A tryptophan on a helix, flanked by nonpolar side chains and by loops bearing prolines and aspartates, marks this site on a bacterial PIN domain nuclease. The binder is an antibody Fv, with residues numbered sequentially along each chain. The structures and binding effects here come from a prediction model, so they are plausible estimates rather than measurements.

Target sequence: MKLLLDTHAALWWVSGDDRFGATAERLVLDADAQVLLSAVVMWEVTVKQALGKLTVPPNWSQTLLSGGAHELPITLRHAAKVGDLPEHHRDPFDRLLVAQALTEDATVLSRDPALQAYGAAVAW

Starting design: VH: QVQLQESGPGLVKPSQTLSLTCSFSGFSLLPPFLGVGWIRQPSGKGLEWLAHINLDDNKYYNPSLKSRLTISKDTSKNQVSLKITSVTAADTAVYFCARITILLLSIDSWGQGTLVTVSS VL: DIQMTQSTSSLSASVGDRVTITCRASQSIDHSLNWYQQKPGKAVKLLIYWDSTLHSGVPSRFSGSGSGTDYTLTISSLQQEDFATYFCQQGYSLPITFGQGTKLEIK

Backbone model:
Amino acid sequence: MKLLLDTHAALWWVSGDDRFGATAERLVLDADAQVLLSAVVMWEVTVKQALGKLTVPPNWSQTLLSGGAHELPITLRHAAKVGDLPEHHRDPFDRLLVAQALTEDATVLSRDPALQAYGAAVAW
Amino acid sequence: QVQLQESGPGLVKPSQTLSLTCSFSGFSLLPPFLGVGWIRQPSGKGLEWLAHINLDDNKYYNPSLKSRLTISKDTSKNQVSLKITSVTAADTAVYFCARITILLLSIDSWGQGTLVTVSS
Amino acid sequence: DIQMTQSTSSLSASVGDRVTITCRASQSIDHSLNWYQQKPGKAVKLLIYWDSTLHSGVPSRFSGSGSGTDYTLTISSLQQEDFATYFCQQGYSLPITFGQGTKLEIK
Repeated sequence: MKLLLDTHAALWWVSGDDRFGATAERLVLDADAQVLLSAVVMWEVTVKQALGKLTVPPNWSQTLLSGGAHELPITLRHAAKVGDLPEHHRDPFDRLLVAQALTEDATVLSRDPALQAYGAAVAW
Repeated sequence: QVQLQESGPGLVKPSQTLSLTCSFSGFSLLPPFLGVGWIRQPSGKGLEWLAHINLDDNKYYNPSLKSRLTISKDTSKNQVSLKITSVTAADTAVYFCARITILLLSIDSWGQGTLVTVSS
Repeated sequence: DIQMTQSTSSLSASVGDRVTITCRASQSIDHSLNWYQQKPGKAVKLLIYWDSTLHSGVPSRFSGSGSGTDYTLTISSLQQEDFATYFCQQGYSLPITFGQGTKLEIK
């Protein structure tokens, strides 16, 4: 099962934060799980840090990769897929993350069920 | 609910080996980002980190005590154990089991502590 | 090893006071500073990690700030339950090291 982390899921998991719940933990620890860390998540973190809206330790992404997450780059196919999404949601990070999930046949690991409105599978 | 509980001998004679066991629940050491370890506090004094261990059996020891410390885990029982060899009165303290985050080296859950007295 | 110094060992205050506890590292620790509360007979509690992030369930009257070598814990309006000993701890590098503690006492 391909699991695509949203930004909060990534940060809560790597930080040991209790908001990364027991169900999400079982999913990422399943032997058949392939956990994906998208470049979209890095982009969102970078933008929000520059705006003063988020503070994270500098090694968070490398710690996730060393812990077994696989990097998912943004491709032209991912970017083009954004155009097929309903105009319902204005958050560009969520839109591109969902586009990646649909393109890669991945389930988004997110506490926000609203991402299902784009047709993506969402787990939490 | 994360819970950690220490078990130890209470009283140990000088030169003997102190053995401590931590039983924990509400989490596991399967995630690579968490560790379990030991911190001690002599009466009326500060806190001293001793050791911790994570999923990949990576073990981390306070270098000032490293030659006397052995940390180990039993994943099937959710237990982490610490041995301190050749104890002296300086090892008299309250010993805490603790959950340690690997990224931040923060200690986000502590046991209640167990007193160990080293006395003739 | 990184030495952590809390120069004030004891501090007296009244309910409602604004209280500031300081901590100094022997070298720059790049916001890798955590704060703990210890009360007799109770488990030690994480208050703040990564300099300024409140741990889950910690009241908003607690805040952290600092940079480089100098860090502070602030309690904006002291409550009866806040009388305790407070420790800082650096998470920058092993070995993990703590300040000596600051005991906050009722005036």

Each variant makes one substitution in the parent, the best design up to that point, and is compared with it.

Q: What does VH P31N do in CDR-H1?

A: Predicted affinity increases greatly, and this variant becomes the parent. Pro31 rests against target Leu29. Asn31 keeps that contact and adds a hydrogen bond to target Glu25, a likely source of the gain, since an amide can donate to a carboxylate and proline cannot. Elsewhere, VH Pro32 meets target Trp13, VH Thr101 meets target Ser15, VH Leu103 leaves target Asn59, and VH Asp108 comes close to target Asp18.

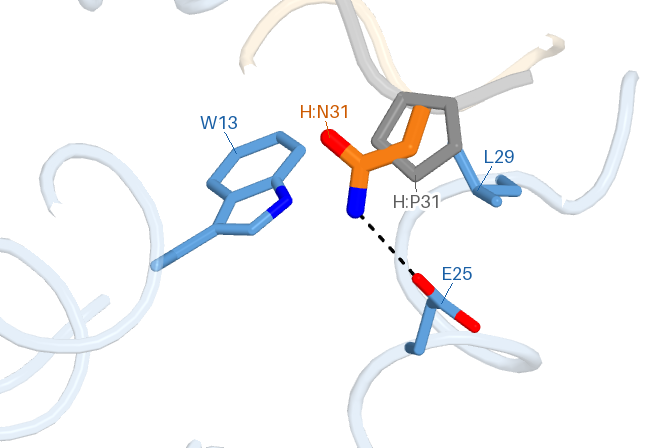
VH P31N, with the old side chain in gray, the new one in orange, and target Trp13, Glu25 and Leu29 in blue. Throughout, dashed lines are the polar contacts of just the one model drawn; the text follows the consensus of the predictions, so the two can differ.

Q: How does VL W50R, in CDR-L2, fare?

A: It is predicted to weaken binding severely. Trp50 lies along the target loop of Thr55, Val56, Pro57 and Pro58, whereas the arginine variant cannot be placed reliably on the target. A flexible, charged side chain is probably a poor replacement for a flat ring against this largely nonpolar stretch.

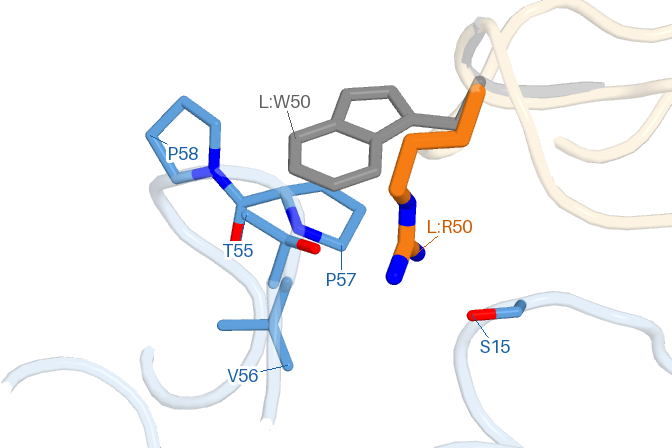
VL W50R laid onto the parent's pose, with target Ser15 and Thr55 through Pro58.

Q: What happens with VH N31V?

A: Predicted affinity decreases sharply. Asn31 bonds to target Glu25 and touches Leu29, but with valine no dependable binding arrangement emerges. Valine is similar in size to asparagine, yet its side chain cannot form hydrogen bonds. Proline gives a pose without that bond, so valine's branched shape may also suit the loop badly.

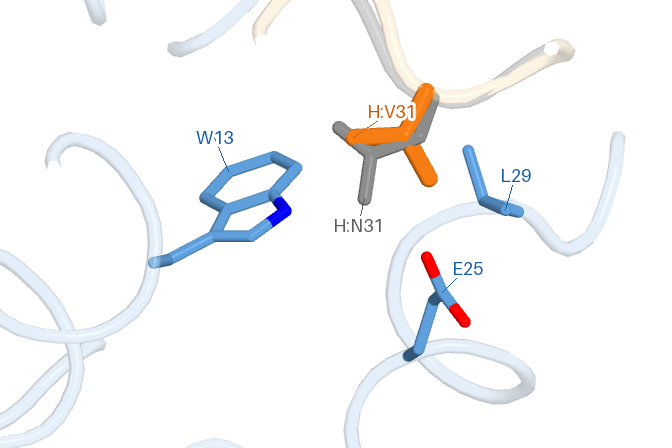
VH N31V beside target Trp13, Glu25 and Leu29.

Q: What is the effect of VL W50I?

A: Binding is predicted to weaken. Where tryptophan covers target Thr55 through Pro58, isoleucine reaches only Pro57. Being nonpolar is apparently not enough, and the side chain also needs the breadth to span the loop.

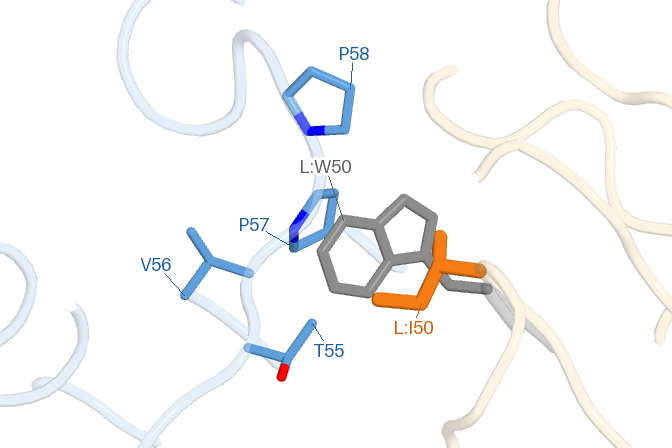
VL W50I with target Thr55, Val56, Pro57 and Pro58.

Q: What follows from VH F33G in CDR-H1?

A: There is a large decrease in predicted affinity. Phe33 nestles among target Trp13, Val14, Thr63, Leu64 and Gly67, bridging helical segments. Glycine has no side chain to cover this hydrophobic patch, which may be why the variant's position on the target becomes uncertain.

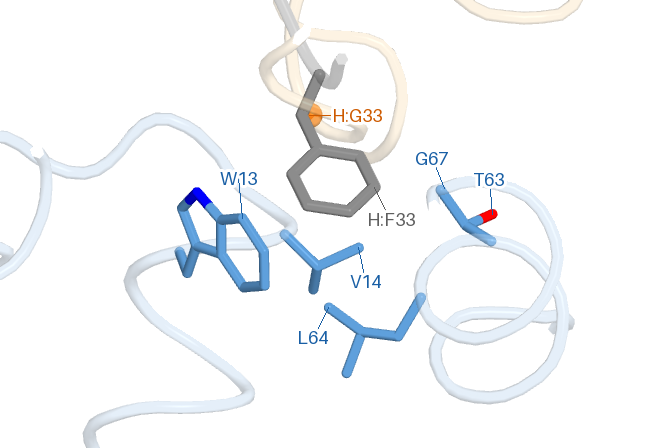
VH F33G with target Trp13, Val14, Thr63, Leu64 and Gly67.

Q: How does VH I102E, in CDR-H3, compare with the parent?

A: It is predicted to bind much more weakly. Neither residue keeps a stable contact with the target, and although VH Leu103 regains target Asn59, the contacts do not explain the loss. A charge here might disturb the shape of the hydrophobic loop.

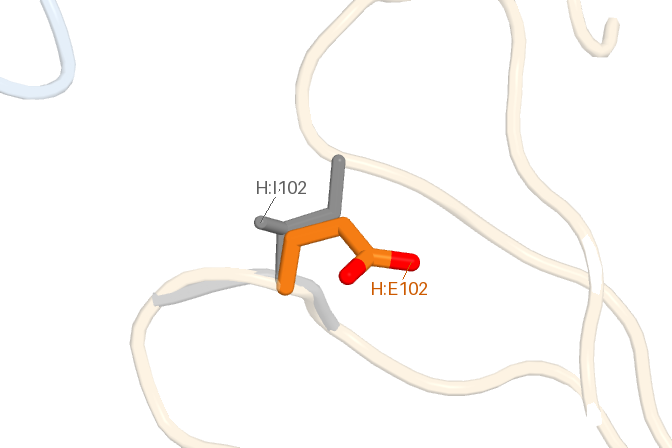
VH I102E, with no target residue near enough to draw.

Q: What about VH L55K in CDR-H2?

A: This substitution is predicted to strengthen binding and is carried forward with Asn31. Neither leucine nor lysine engages the target consistently, so the contacts offer no reason. Longer-range attraction to an acidic target is one possibility.

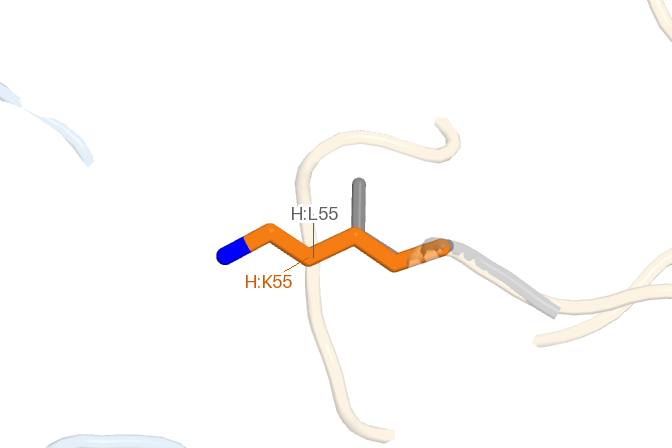
VH L55K, with no target residue within drawing distance.

Q: What does VH L34T change in CDR-H1?

A: Predicted affinity decreases, so leucine stays. Leu34 brushes target Gly16 and Glu25, while threonine grazes only Gly16. VL Leu54 gains a backbone hydrogen bond to target Arg19, evidently without compensating. With such light contacts, leucine may matter more for supporting its own loop.

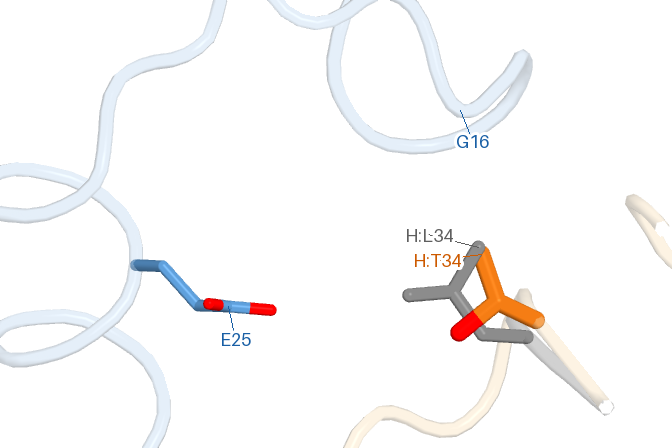
VH L34T near target Gly16 and Glu25.

Q: What comes of VH L103D in CDR-H3?

A: It is predicted to weaken binding greatly. Leu103 fits against target Val14, Pro57, Trp60 and Thr63, and aspartate retains only Thr63, though VH Leu104 picks up target Ser15. The shorter, charged side chain probably gives up hydrophobic packing and is costly to draw out of water.

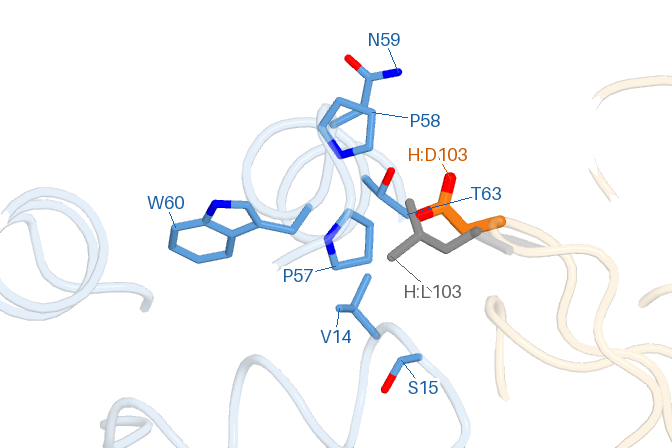
VH L103D among target residues including Val14, Pro57, Trp60 and Thr63.

Q: Where does VH I102Q stand?

A: Predicted affinity decreases. Like isoleucine, glutamine makes no lasting target contact, so the cause is unclear. Both polar replacements lose ground against their parents, the charged one more, which suggests that the loop benefits from a nonpolar residue here.

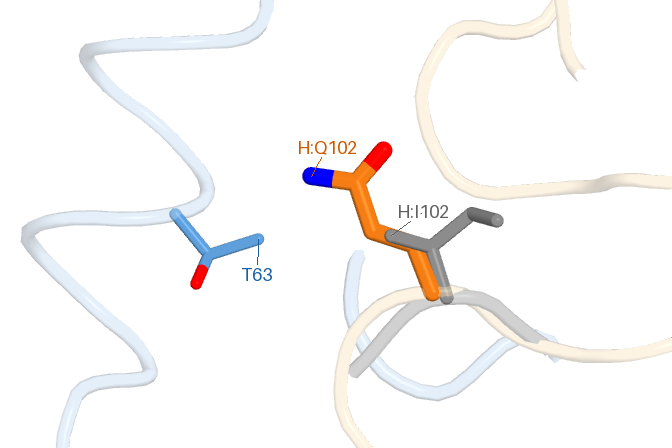
VH I102Q with target Thr63.

Q: What does VH L30Y do in CDR-H1?

A: Predicted affinity is essentially unchanged, and the parent keeps leucine. Both side chains only skim target Leu29, consistent with a peripheral position where a larger ring finds little more to touch.

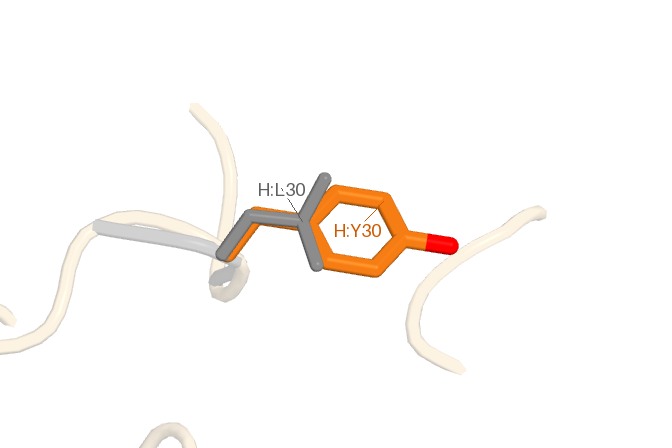
VH L30Y, shown without target residues.

Q: How does VH N31E fare?

A: Predicted affinity decreases steeply. Asn31 hydrogen-bonds to target Glu25, whereas the glutamate variant yields no trustworthy pose. Replacing a donor with a negative charge beside another carboxylate probably turns attraction into repulsion.

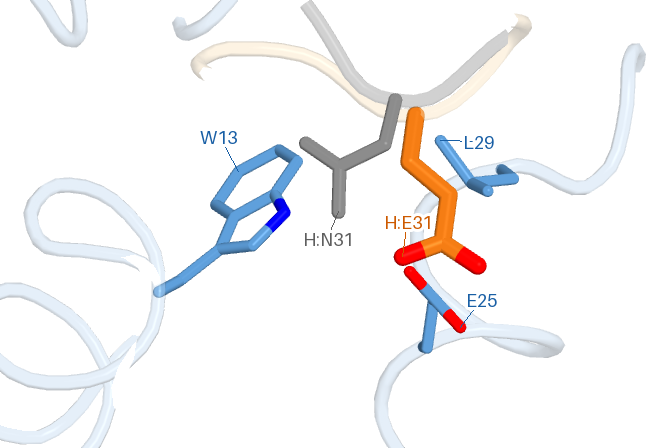
VH N31E laid onto the parent's pose, with target Trp13, Glu25 and Leu29.

Q: What is the effect of VH D108S in CDR-H3?

A: Predicted affinity increases, and the substitution is kept. Asp108 sits near the like-charged target Asp18, while neutral serine just grazes target Gly16, so relief of repulsion is a likely explanation. Other new contacts may contribute: VH Arg99 hydrogen-bonds to the backbone of target Gly16, VH Ser28 makes a backbone hydrogen bond with target Glu25, and VH Leu103 touches target Asn59 again.

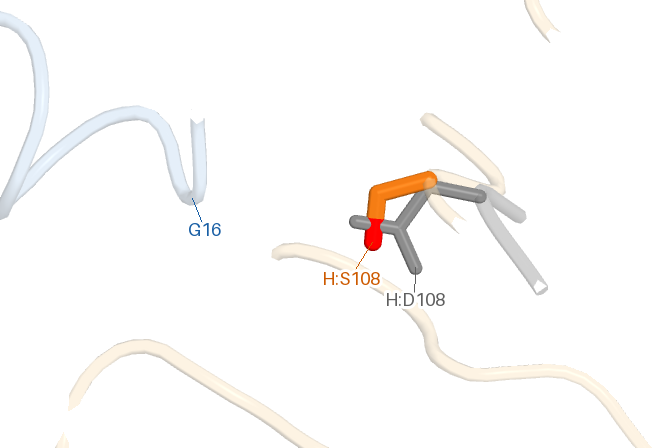
VH D108S beside target Gly16.

Q: What happens with VL W50Y?

A: Predicted affinity stays about level, and tryptophan is retained. Tyrosine covers the same target stretch, Thr55 through Pro58. Set beside arginine and isoleucine, this suggests that the position needs a broad aromatic face, a common partner for proline rings.

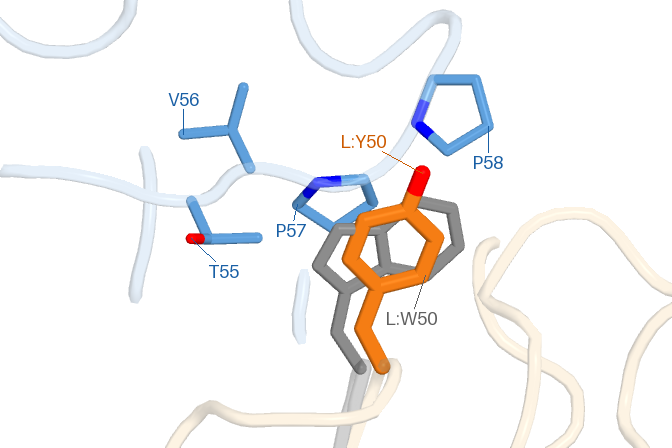
VL W50Y with target Thr55, Val56, Pro57 and Pro58.

The best design overall carries VH P31N, L55K and D108S, and is predicted to bind far more strongly than the starting design.

Final design: VH: QVQLQESGPGLVKPSQTLSLTCSFSGFSLLNPFLGVGWIRQPSGKGLEWLAHINKDDNKYYNPSLKSRLTISKDTSKNQVSLKITSVTAADTAVYFCARITILLLSISSWGQGTLVTVSS VL: DIQMTQSTSSLSASVGDRVTITCRASQSIDHSLNWYQQKPGKAVKLLIYWDSTLHSGVPSRFSGSGSGTDYTLTISSLQQEDFATYFCQQGYSLPITFGQGTKLEIK

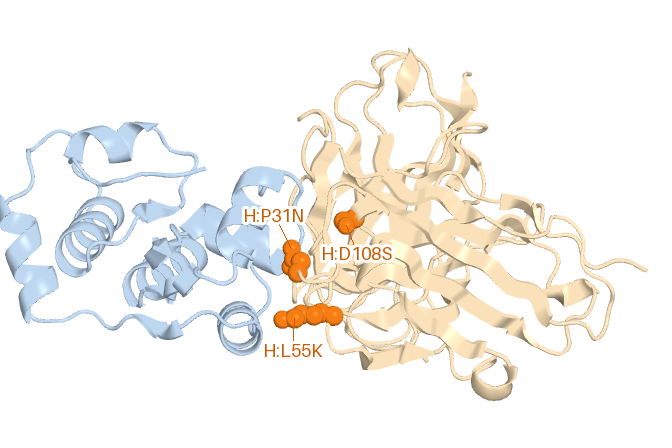
The final complex, with the target in pale blue, the binder in pale orange and the substituted side chains as orange spheres.

Against this target, the predictions favor a hydrophobic center: a large nonpolar side chain such as VH Phe33 on the patch around target Trp13, an aliphatic VH Leu103 against target Val14, Pro57 and Trp60, and tryptophan or tyrosine at VL position 50 along the proline-bearing loop. At the acidic edge, they favor an amide donor at VH position 31 for target Glu25, and neutral serine at VH position 108, near where VH Arg99 forms a salt bridge with target Asp18.

Despite little direct contact, VH Leu34, Ile102 and Lys55 are also preferred, while VH position 30 accepts leucine or tyrosine. The predictions disfavor shrinking or charging the hydrophobic anchors, making VH position 34 or 102 polar, and placing acidic side chains beside target Asp18 or Glu25.